User: How does this nanobody sit on its target, large ribosomal subunit protein uL29?
Target: MDIADIESRSSQELHEILVNLRKEFVNLVFQKKLAQCNNISRFSLIRKSIARILTTLNKRRREEKNA
Starting nanobody: QVQLVESGGGLVQAGGSLRLSCAASGYTLLILEMGWYRQAPGKERELVAGIRRVDGSTYYADSVKGRFTISRDNAKNTVYLQMNSLKPEDTAVYYCAARTITQLRPGYWGQGTQVTVSS

Co-folded model of the target and the binder:
Amino acid sequence: MDIADIESRSSQELHEILVNLRKEFVNLVFQKKLAQCNNISRFSLIRKSIARILTTLNKRRREEKNA
Amino acid sequence: QVQLVESGGGLVQAGGSLRLSCAASGYTLLILEMGWYRQAPGKERELVAGIRRVDGSTYYADSVKGRFTISRDNAKNTVYLQMNSLKPEDTAVYYCAARTITQLRPGYWGQGTQVTVSS
């Protein structure tokens, strides 16, 4: 998920996406399937997307307080 | 989590037109782009057209540029493929596809709709 995709969404939508990403991450951890490249790339993609969403949400929260 | 339902395929004479529809349902918030792929018998599935959620930008296979137009209705989570000037070479099963935030390539596919172009 690129920064442009994140910026185009409301904070409410990002919170909903975050819930879904956390569920998917837990599912992949339980499966412990690191043999196929698809699962490995999904771990990295989910982790990076969660971090970017949290950064954006924190930035928006700070801007709301200061605006 | 995401379901895709295609419609609009059929038999048409060369030079004719068809419009394919694909409605997305389920957790569509995850979708980053949607598009159409096709597969003729004995050939590999190939990209036809796609459209990105973030800015609505479109892309096409060279073989269909100028003849096919992809568009979307965000309110209905539906994409359309307008196929004009159809040729017998366009005969294939057309698949709607969606790529989500957890995928590097499309991971959700419709059942496919047959498009047959007679000479």
């Amino acid at each position: 998920m690129d920064i442009a995709d994140i910026e185009s969404r409301s904070s409410q939508e990002l919170h909903e996406i975050l819930v879904n990403l956390r569920k998917e991450f837990v599912n992949l951890v339980f499966q412990k399937k690191l043999a196929q490249c698809n699962n490995i790339s999904r771990f990295s993609l989910i982790r990076k997307s969660i971090a970017r969403i949290l950064t954006t949400l924190n930035k928006r929260r700070r801007e709301e307080k200061n605006a | 989590q995401v379901q895709l339902v295609e419609s609009g395929g059929g038999l048409v004479q060369a030079g004719g037109s068809l419009r394919l529809s694909c409605a997305a349902s389920g957790y569509t918030l995850l979708i980053l782009e949607m598009g159409w792929y096709r597969q003729a018998p004995g050939k590999e599935r190939e990209l036809v057209a796609g459209i990105r959620r973030v800015d609505g930008s479109t892309y096409y296979a060279d073989s269909v540029k100028g003849r096919f137009t992809i568009s979307r209705d965000n309110a209905k989570n539906t994409v359309y493929l307008q196929m004009n000037s159809l040729k017998p070479e366009d005969t294939a099963v057309y698949y709607c596809a969606a790529r989500t935030i957890t995928q590097l390539r499309p991971g959700y596919w419709g059942q496919g709709t047959q498009v047959t172009v007679s000479s």

Expert: The starting design has no reliable predicted position on uL29. All structures and binding changes discussed here are computed predictions, not experimental observations. Residues are numbered sequentially along each chain, without an antibody numbering scheme. Each nanobody mutant is built on and compared with the best design so far, called the reference.

User: What does T102S in CDR3 do?

Expert: It is expected to enhance affinity greatly, and becomes the reference. The nanobody now takes a defined pose, with S102 hydrogen bonding to target E24 and packing against target I46. Serine keeps threonine's hydroxyl, so the extra methyl group may have been the obstacle.

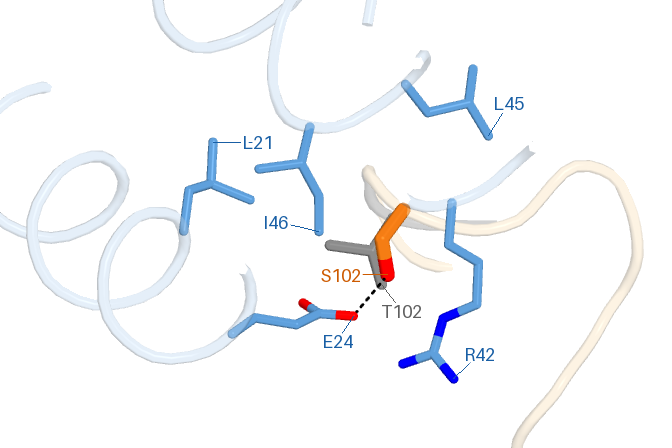
T102S beside target E24, R42 and I46, with the old side chain gray, the new one orange and target residues blue. Each close-up shows one of several predicted models, with close polar atoms joined by dashes; the text counts only contacts that most of the models share.

User: And I31E in CDR1?

Expert: This is expected to hurt badly. In the reference, I31 makes a backbone hydrogen bond with target R9, but the mutant cannot be placed reliably. Although glutamate could pair with arginine, the side chain's surroundings may be too hydrophobic for a charge.

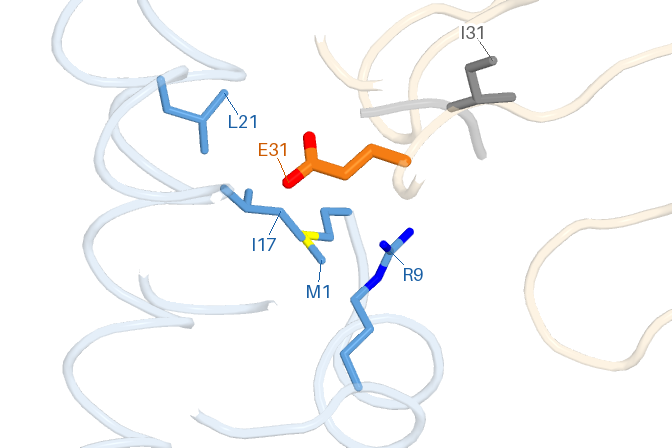
I31E laid onto the reference pose, near target M1, R9, I17 and L21.

User: What about L32F+I101Y?

Expert: The pair is expected to reduce affinity sharply. The reference's L32 rests against target M1 and D5, and its I101 against target M1 and L21. With both aromatic replacements, no dependable pose remains. The rings may be too bulky, though this mutant cannot separate their effects.

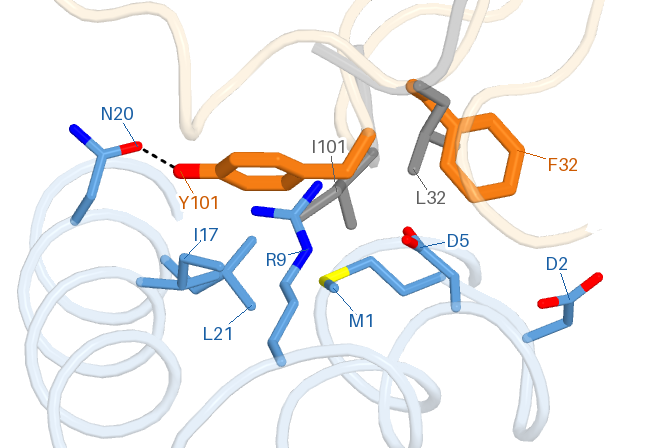
L32F+I101Y with target M1, D5, I17 and L21.

User: How does S102N fare?

Expert: It is expected to hurt a great deal. Serine's contacts with target E24 and I46 give way to an uncertain placement. Asparagine can also hydrogen bond, but its larger amide may not fit the same geometry.

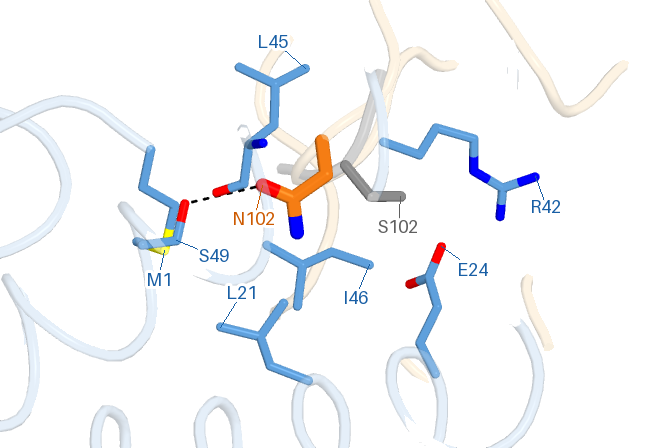
S102N among target E24, R42, L45 and I46.

User: What happens with L104D in CDR3?

Expert: Predicted affinity is about unchanged, so the reference keeps leucine. L104 lies against target S41 and L45, whereas aspartate only grazes them. That packing apparently contributes little.

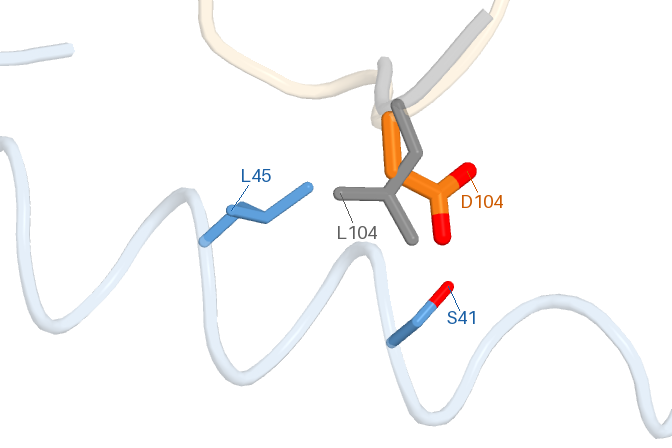
L104D next to target S41 and L45.

User: And V54A in CDR2?

Expert: This mutation is expected to help, and joins T102S in the reference. Both valine and alanine contact target A4 and D5, so the contacts do not explain the gain. A smaller side chain may simply sit more comfortably against that helix.

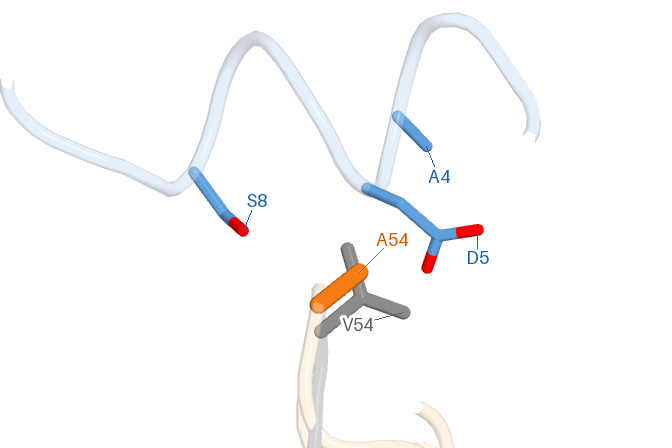
V54A facing target A4, D5 and S8.

User: What does L29Y+A54N do?

Expert: It is expected to reduce affinity. In CDR1, Y29 keeps the backbone hydrogen bond to target R9 and packing with E16 and I17, but loses target E13. The nanobody's N54 trades packing against target A4 and D5 for a hydrogen bond to D5.

Elsewhere in the nanobody, L30 leaves target I17, R53 gains a salt bridge to target E13, and S102 gains a backbone hydrogen bond to target R42. The new polar contacts apparently fail to compensate, and neither mutation can be singled out here.

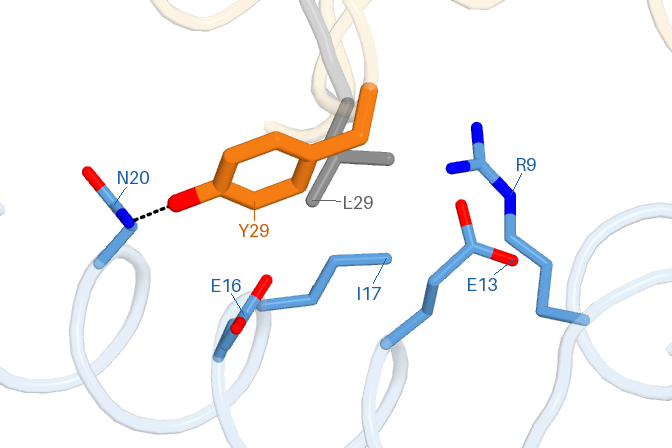
The L29Y mutation of this pair, with target R9, E13, E16 and I17.

User: How about I101M in CDR3?

Expert: This is expected to reduce affinity substantially. Isoleucine touches target M1 and L21, while methionine touches target M1, R9 and I17, and nanobody L30 picks up the L21 contact. Hydrophobicity alone seems insufficient, and isoleucine's branched shape may matter.

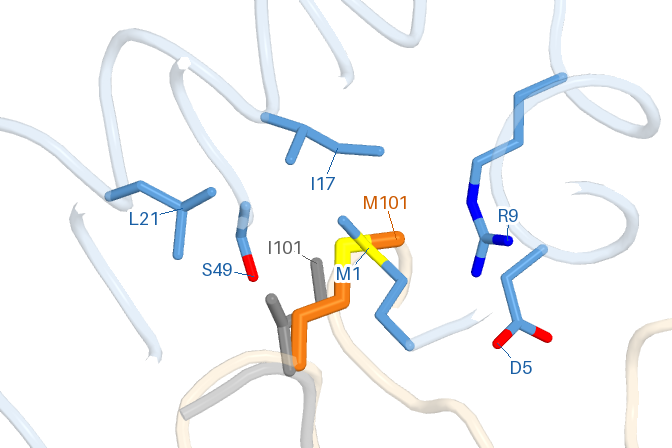
I101M among target M1, R9, I17 and L21.

User: And Y27S+L104R?

Expert: Together they are expected to enhance affinity, and both enter the reference. In CDR1, Y27 rests on target N20, which serine scarcely reaches. At nanobody position 104, leucine's contact with target L45 gives way to arginine's with target S41. These changes offer no clear explanation, and neither mutation can take sole credit.

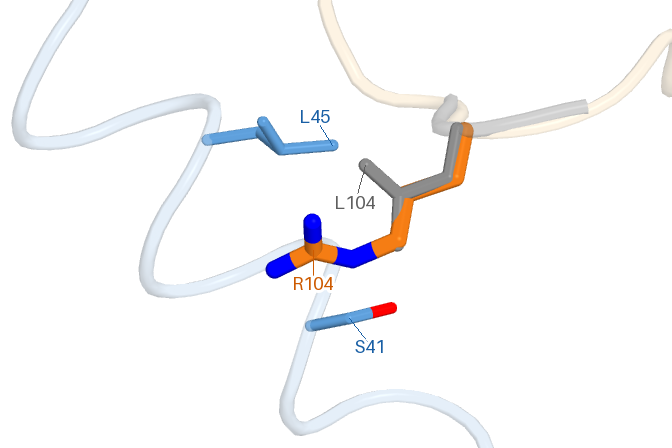
The L104R mutation of this pair, beside target S41 and L45.

User: What comes of L29F+R52S?

Expert: The combination is expected to hurt severely. The reference's L29 makes a backbone hydrogen bond to target R9 and lies along target E13, E16 and I17, while its R52, in CDR2, forms salt bridges with target D2 and D5. The mutant has no trustworthy pose. Lost charge pairing, added ring bulk or both could be responsible.

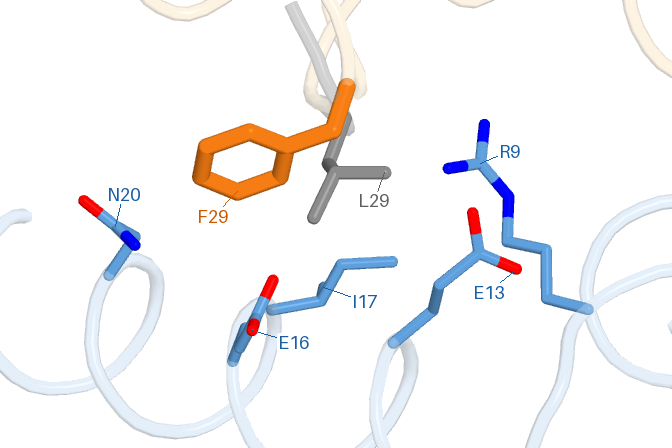
The L29F mutation of this pair, near target R9, E13, E16 and I17.

User: What about L29Y alone?

Expert: It is expected to reduce affinity greatly. Tyrosine again keeps target R9, E16 and I17 but loses E13, and nanobody L30 loses target I17. Nanobody R53 gains a salt bridge to target E13, and nanobody I101 gains packing with target I17. Despite those additions, the ring may be too large for CDR1 to seat well.

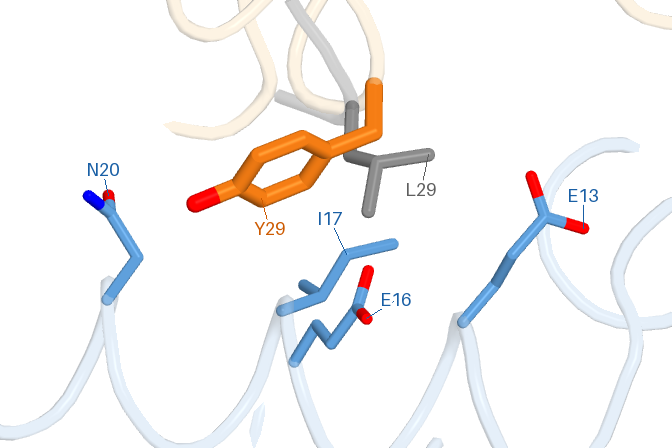
L29Y against target E13, E16, I17 and N20.

User: And R53Q in CDR2?

Expert: It is expected to make little difference, so R53 stays. Arginine sits near the like charge of target R9, while glutamine makes no consistent target contact. Any repulsion there appears to cost little.

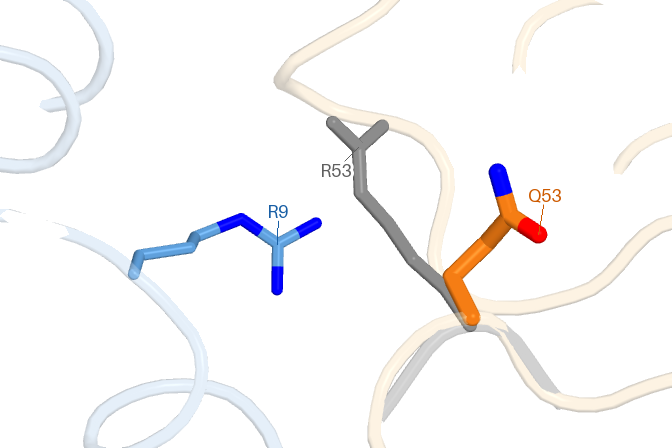
R53Q near target R9.

User: How does L29N fare?

Expert: Affinity is expected to stay about level, and the reference keeps L29. Asparagine retains the backbone bond to target R9 and packing with I17, gives up target E13 and E16, and adds a hydrogen bond to target N20. Nanobody L30 shifts from target I17 to L21. The new contacts may offset the lost ones, and this position evidently need not be hydrophobic.

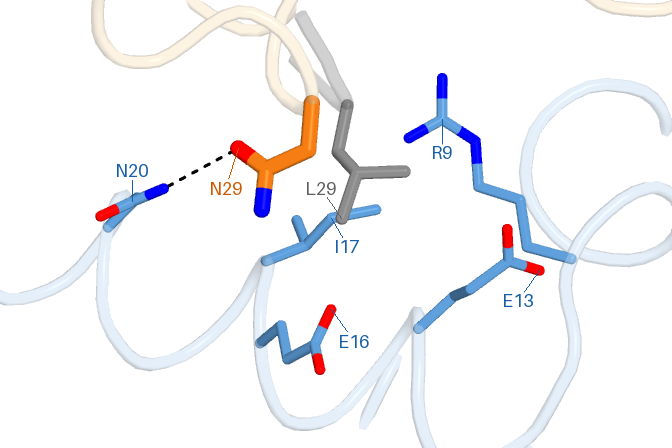
L29N with target R9, E16, I17 and N20.

User: What does S102D do?

Expert: It is expected to hurt. Aspartate still touches target I46 and gains a salt bridge with target R42, but replaces the hydrogen bond to target E24 with a negative charge close to that glutamate. The lost bond and the repulsion probably outweigh the new pairing.

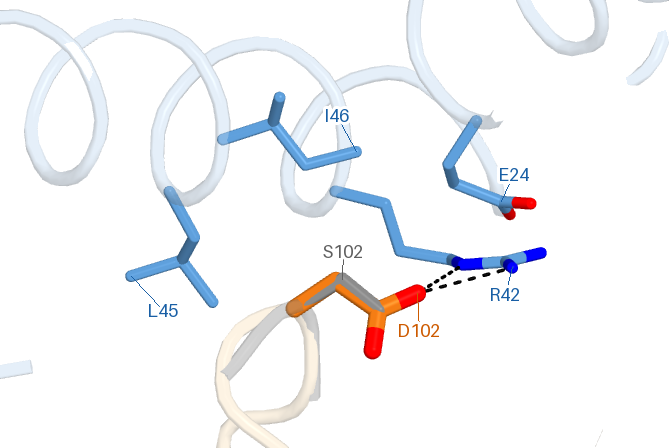
S102D beside target E24, R42 and I46.

User: And I101Y alone?

Expert: This mutant is expected to reduce affinity steeply. Where isoleucine nestles against target M1 and L21, tyrosine leaves the nanobody without a convincing pose, possibly through crowding. The mutation therefore does not need L32F to disrupt the modelled complex.

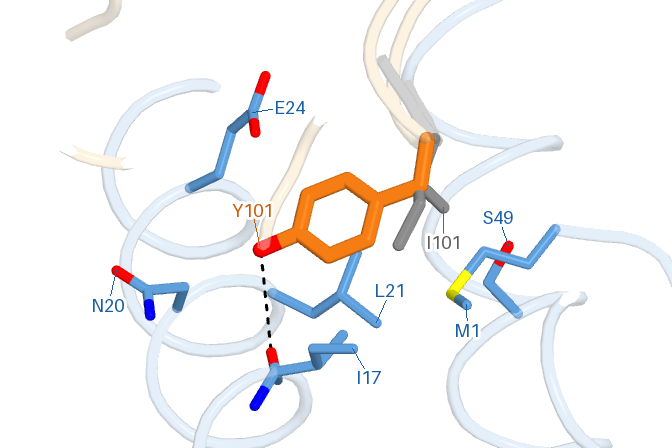
I101Y among target M1, I17, L21 and E24.

User: What about I101T?

Expert: It too is expected to hurt greatly. The placement becomes unreliable, and with it the packing against target M1 and L21. Threonine is branched like isoleucine but smaller and polar, which suggests that branching alone is not enough.

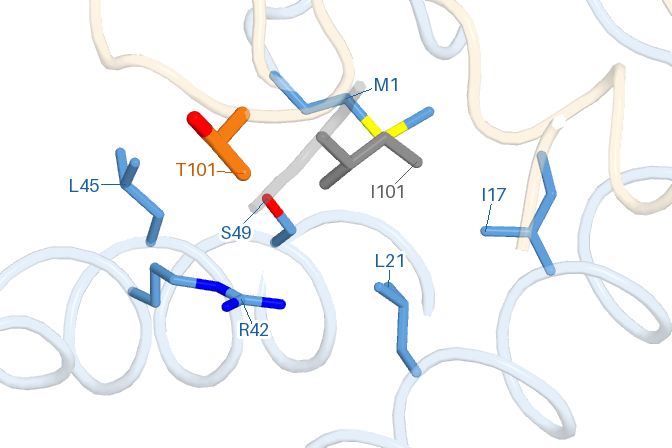
I101T laid onto the reference pose, near target M1, I17 and L21.

User: What happens with S102W+R104N?

Expert: These mutations are expected to reduce affinity by a wide margin. W102 spreads over target N20, L21, E24, R42 and I46 and makes a backbone hydrogen bond to R42, but lacks serine's hydrogen bond to E24. N104 loses arginine's contact with target S41.

Nanobody R53 gains a salt bridge to target E13, while nanobody L30 and A54 lose target I17 and D5, respectively. Tryptophan may gain local contacts at the expense of the overall fit, though its effect is not isolated.

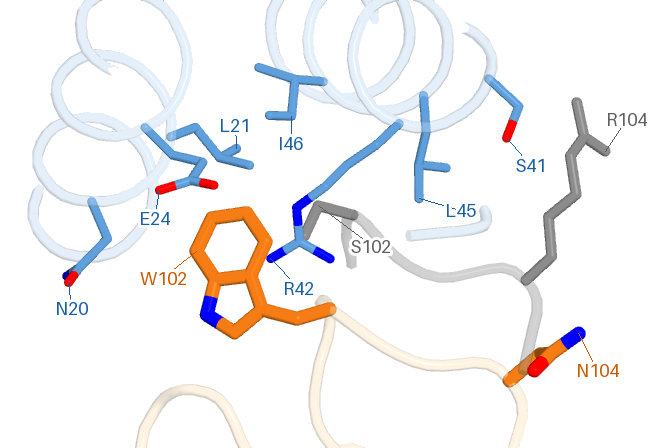
S102W+R104N with target L21, E24, S41, R42 and I46.

User: And L29D?

Expert: It is expected to hurt badly. Like asparagine, aspartate keeps the backbone bond to target R9 and packing with I17, and adds a hydrogen bond to target N20. However, leucine's packing against target E13 and E16 is gone, and a negative charge now lies near E16. Since the similarly sized asparagine is tolerated, repulsion is the likely cause.

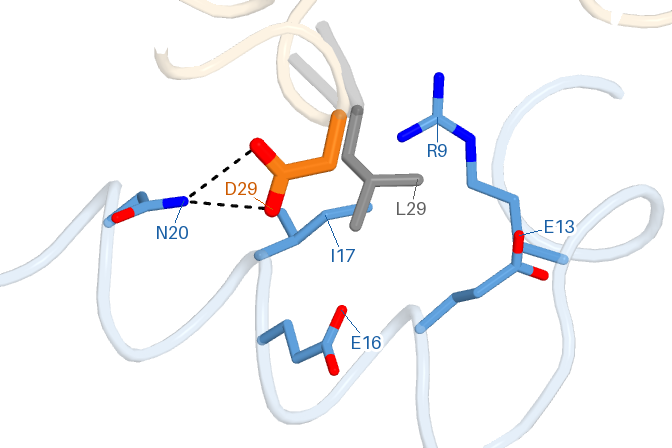
L29D near target R9, E16, I17 and N20.

User: Which design comes out best overall?

Expert: The best is Y27S+V54A+T102S+L104R: QVQLVESGGGLVQAGGSLRLSCAASGSTLLILEMGWYRQAPGKERELVAGIRRADGSTYYADSVKGRFTISRDNAKNTVYLQMNSLKPEDTAVYYCAARTISQRRPGYWGQGTQVTVSS

Together these mutations are expected to enhance affinity greatly over the start, with moderate confidence in the predicted interface.

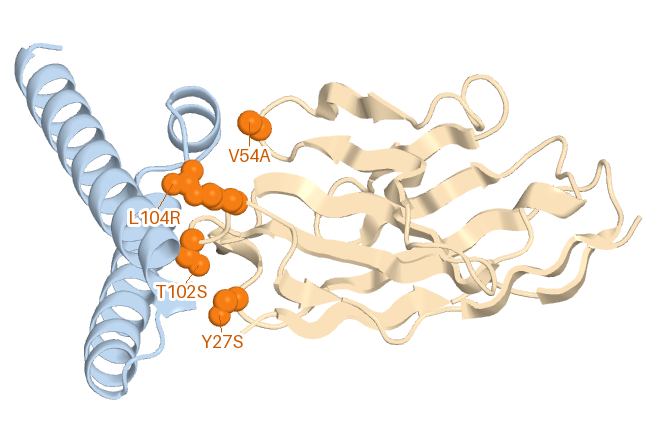
The whole final complex, with the target pale blue, the nanobody pale orange and the side chains that differ from the start as orange spheres.

User: So what does this target want from a binder?

Expert: In CDR3, the predictions favor isoleucine at 101, against target M1 and L21, and a small hydrogen-bonding serine at 102, beside target E24 and I46. Methionine, tyrosine and threonine all do poorly at 101, as do larger or acidic side chains at 102.

In CDR1, they favor keeping the backbone hydrogen bonds from positions 29 and 31 to target R9. Position 29 takes a medium-sized, uncharged residue, leucine or asparagine, while tyrosine or aspartate there and glutamate at 31 are disfavored. Nanobody L30 packs against target I17 and N20, and nanobody L32 against target M1 and D5, though neither is tested alone.

In CDR2, they favor a small alanine at 54, against target A4 and D5. Nanobody R52 pairs with target D2 and D5 and is probably worth keeping, although its contribution is not isolated. Nanobody positions 53 and 104 look more tolerant. Overall, the predictions favor a close fit over added bulk, and keeping acidic side chains away from target E16 and E24.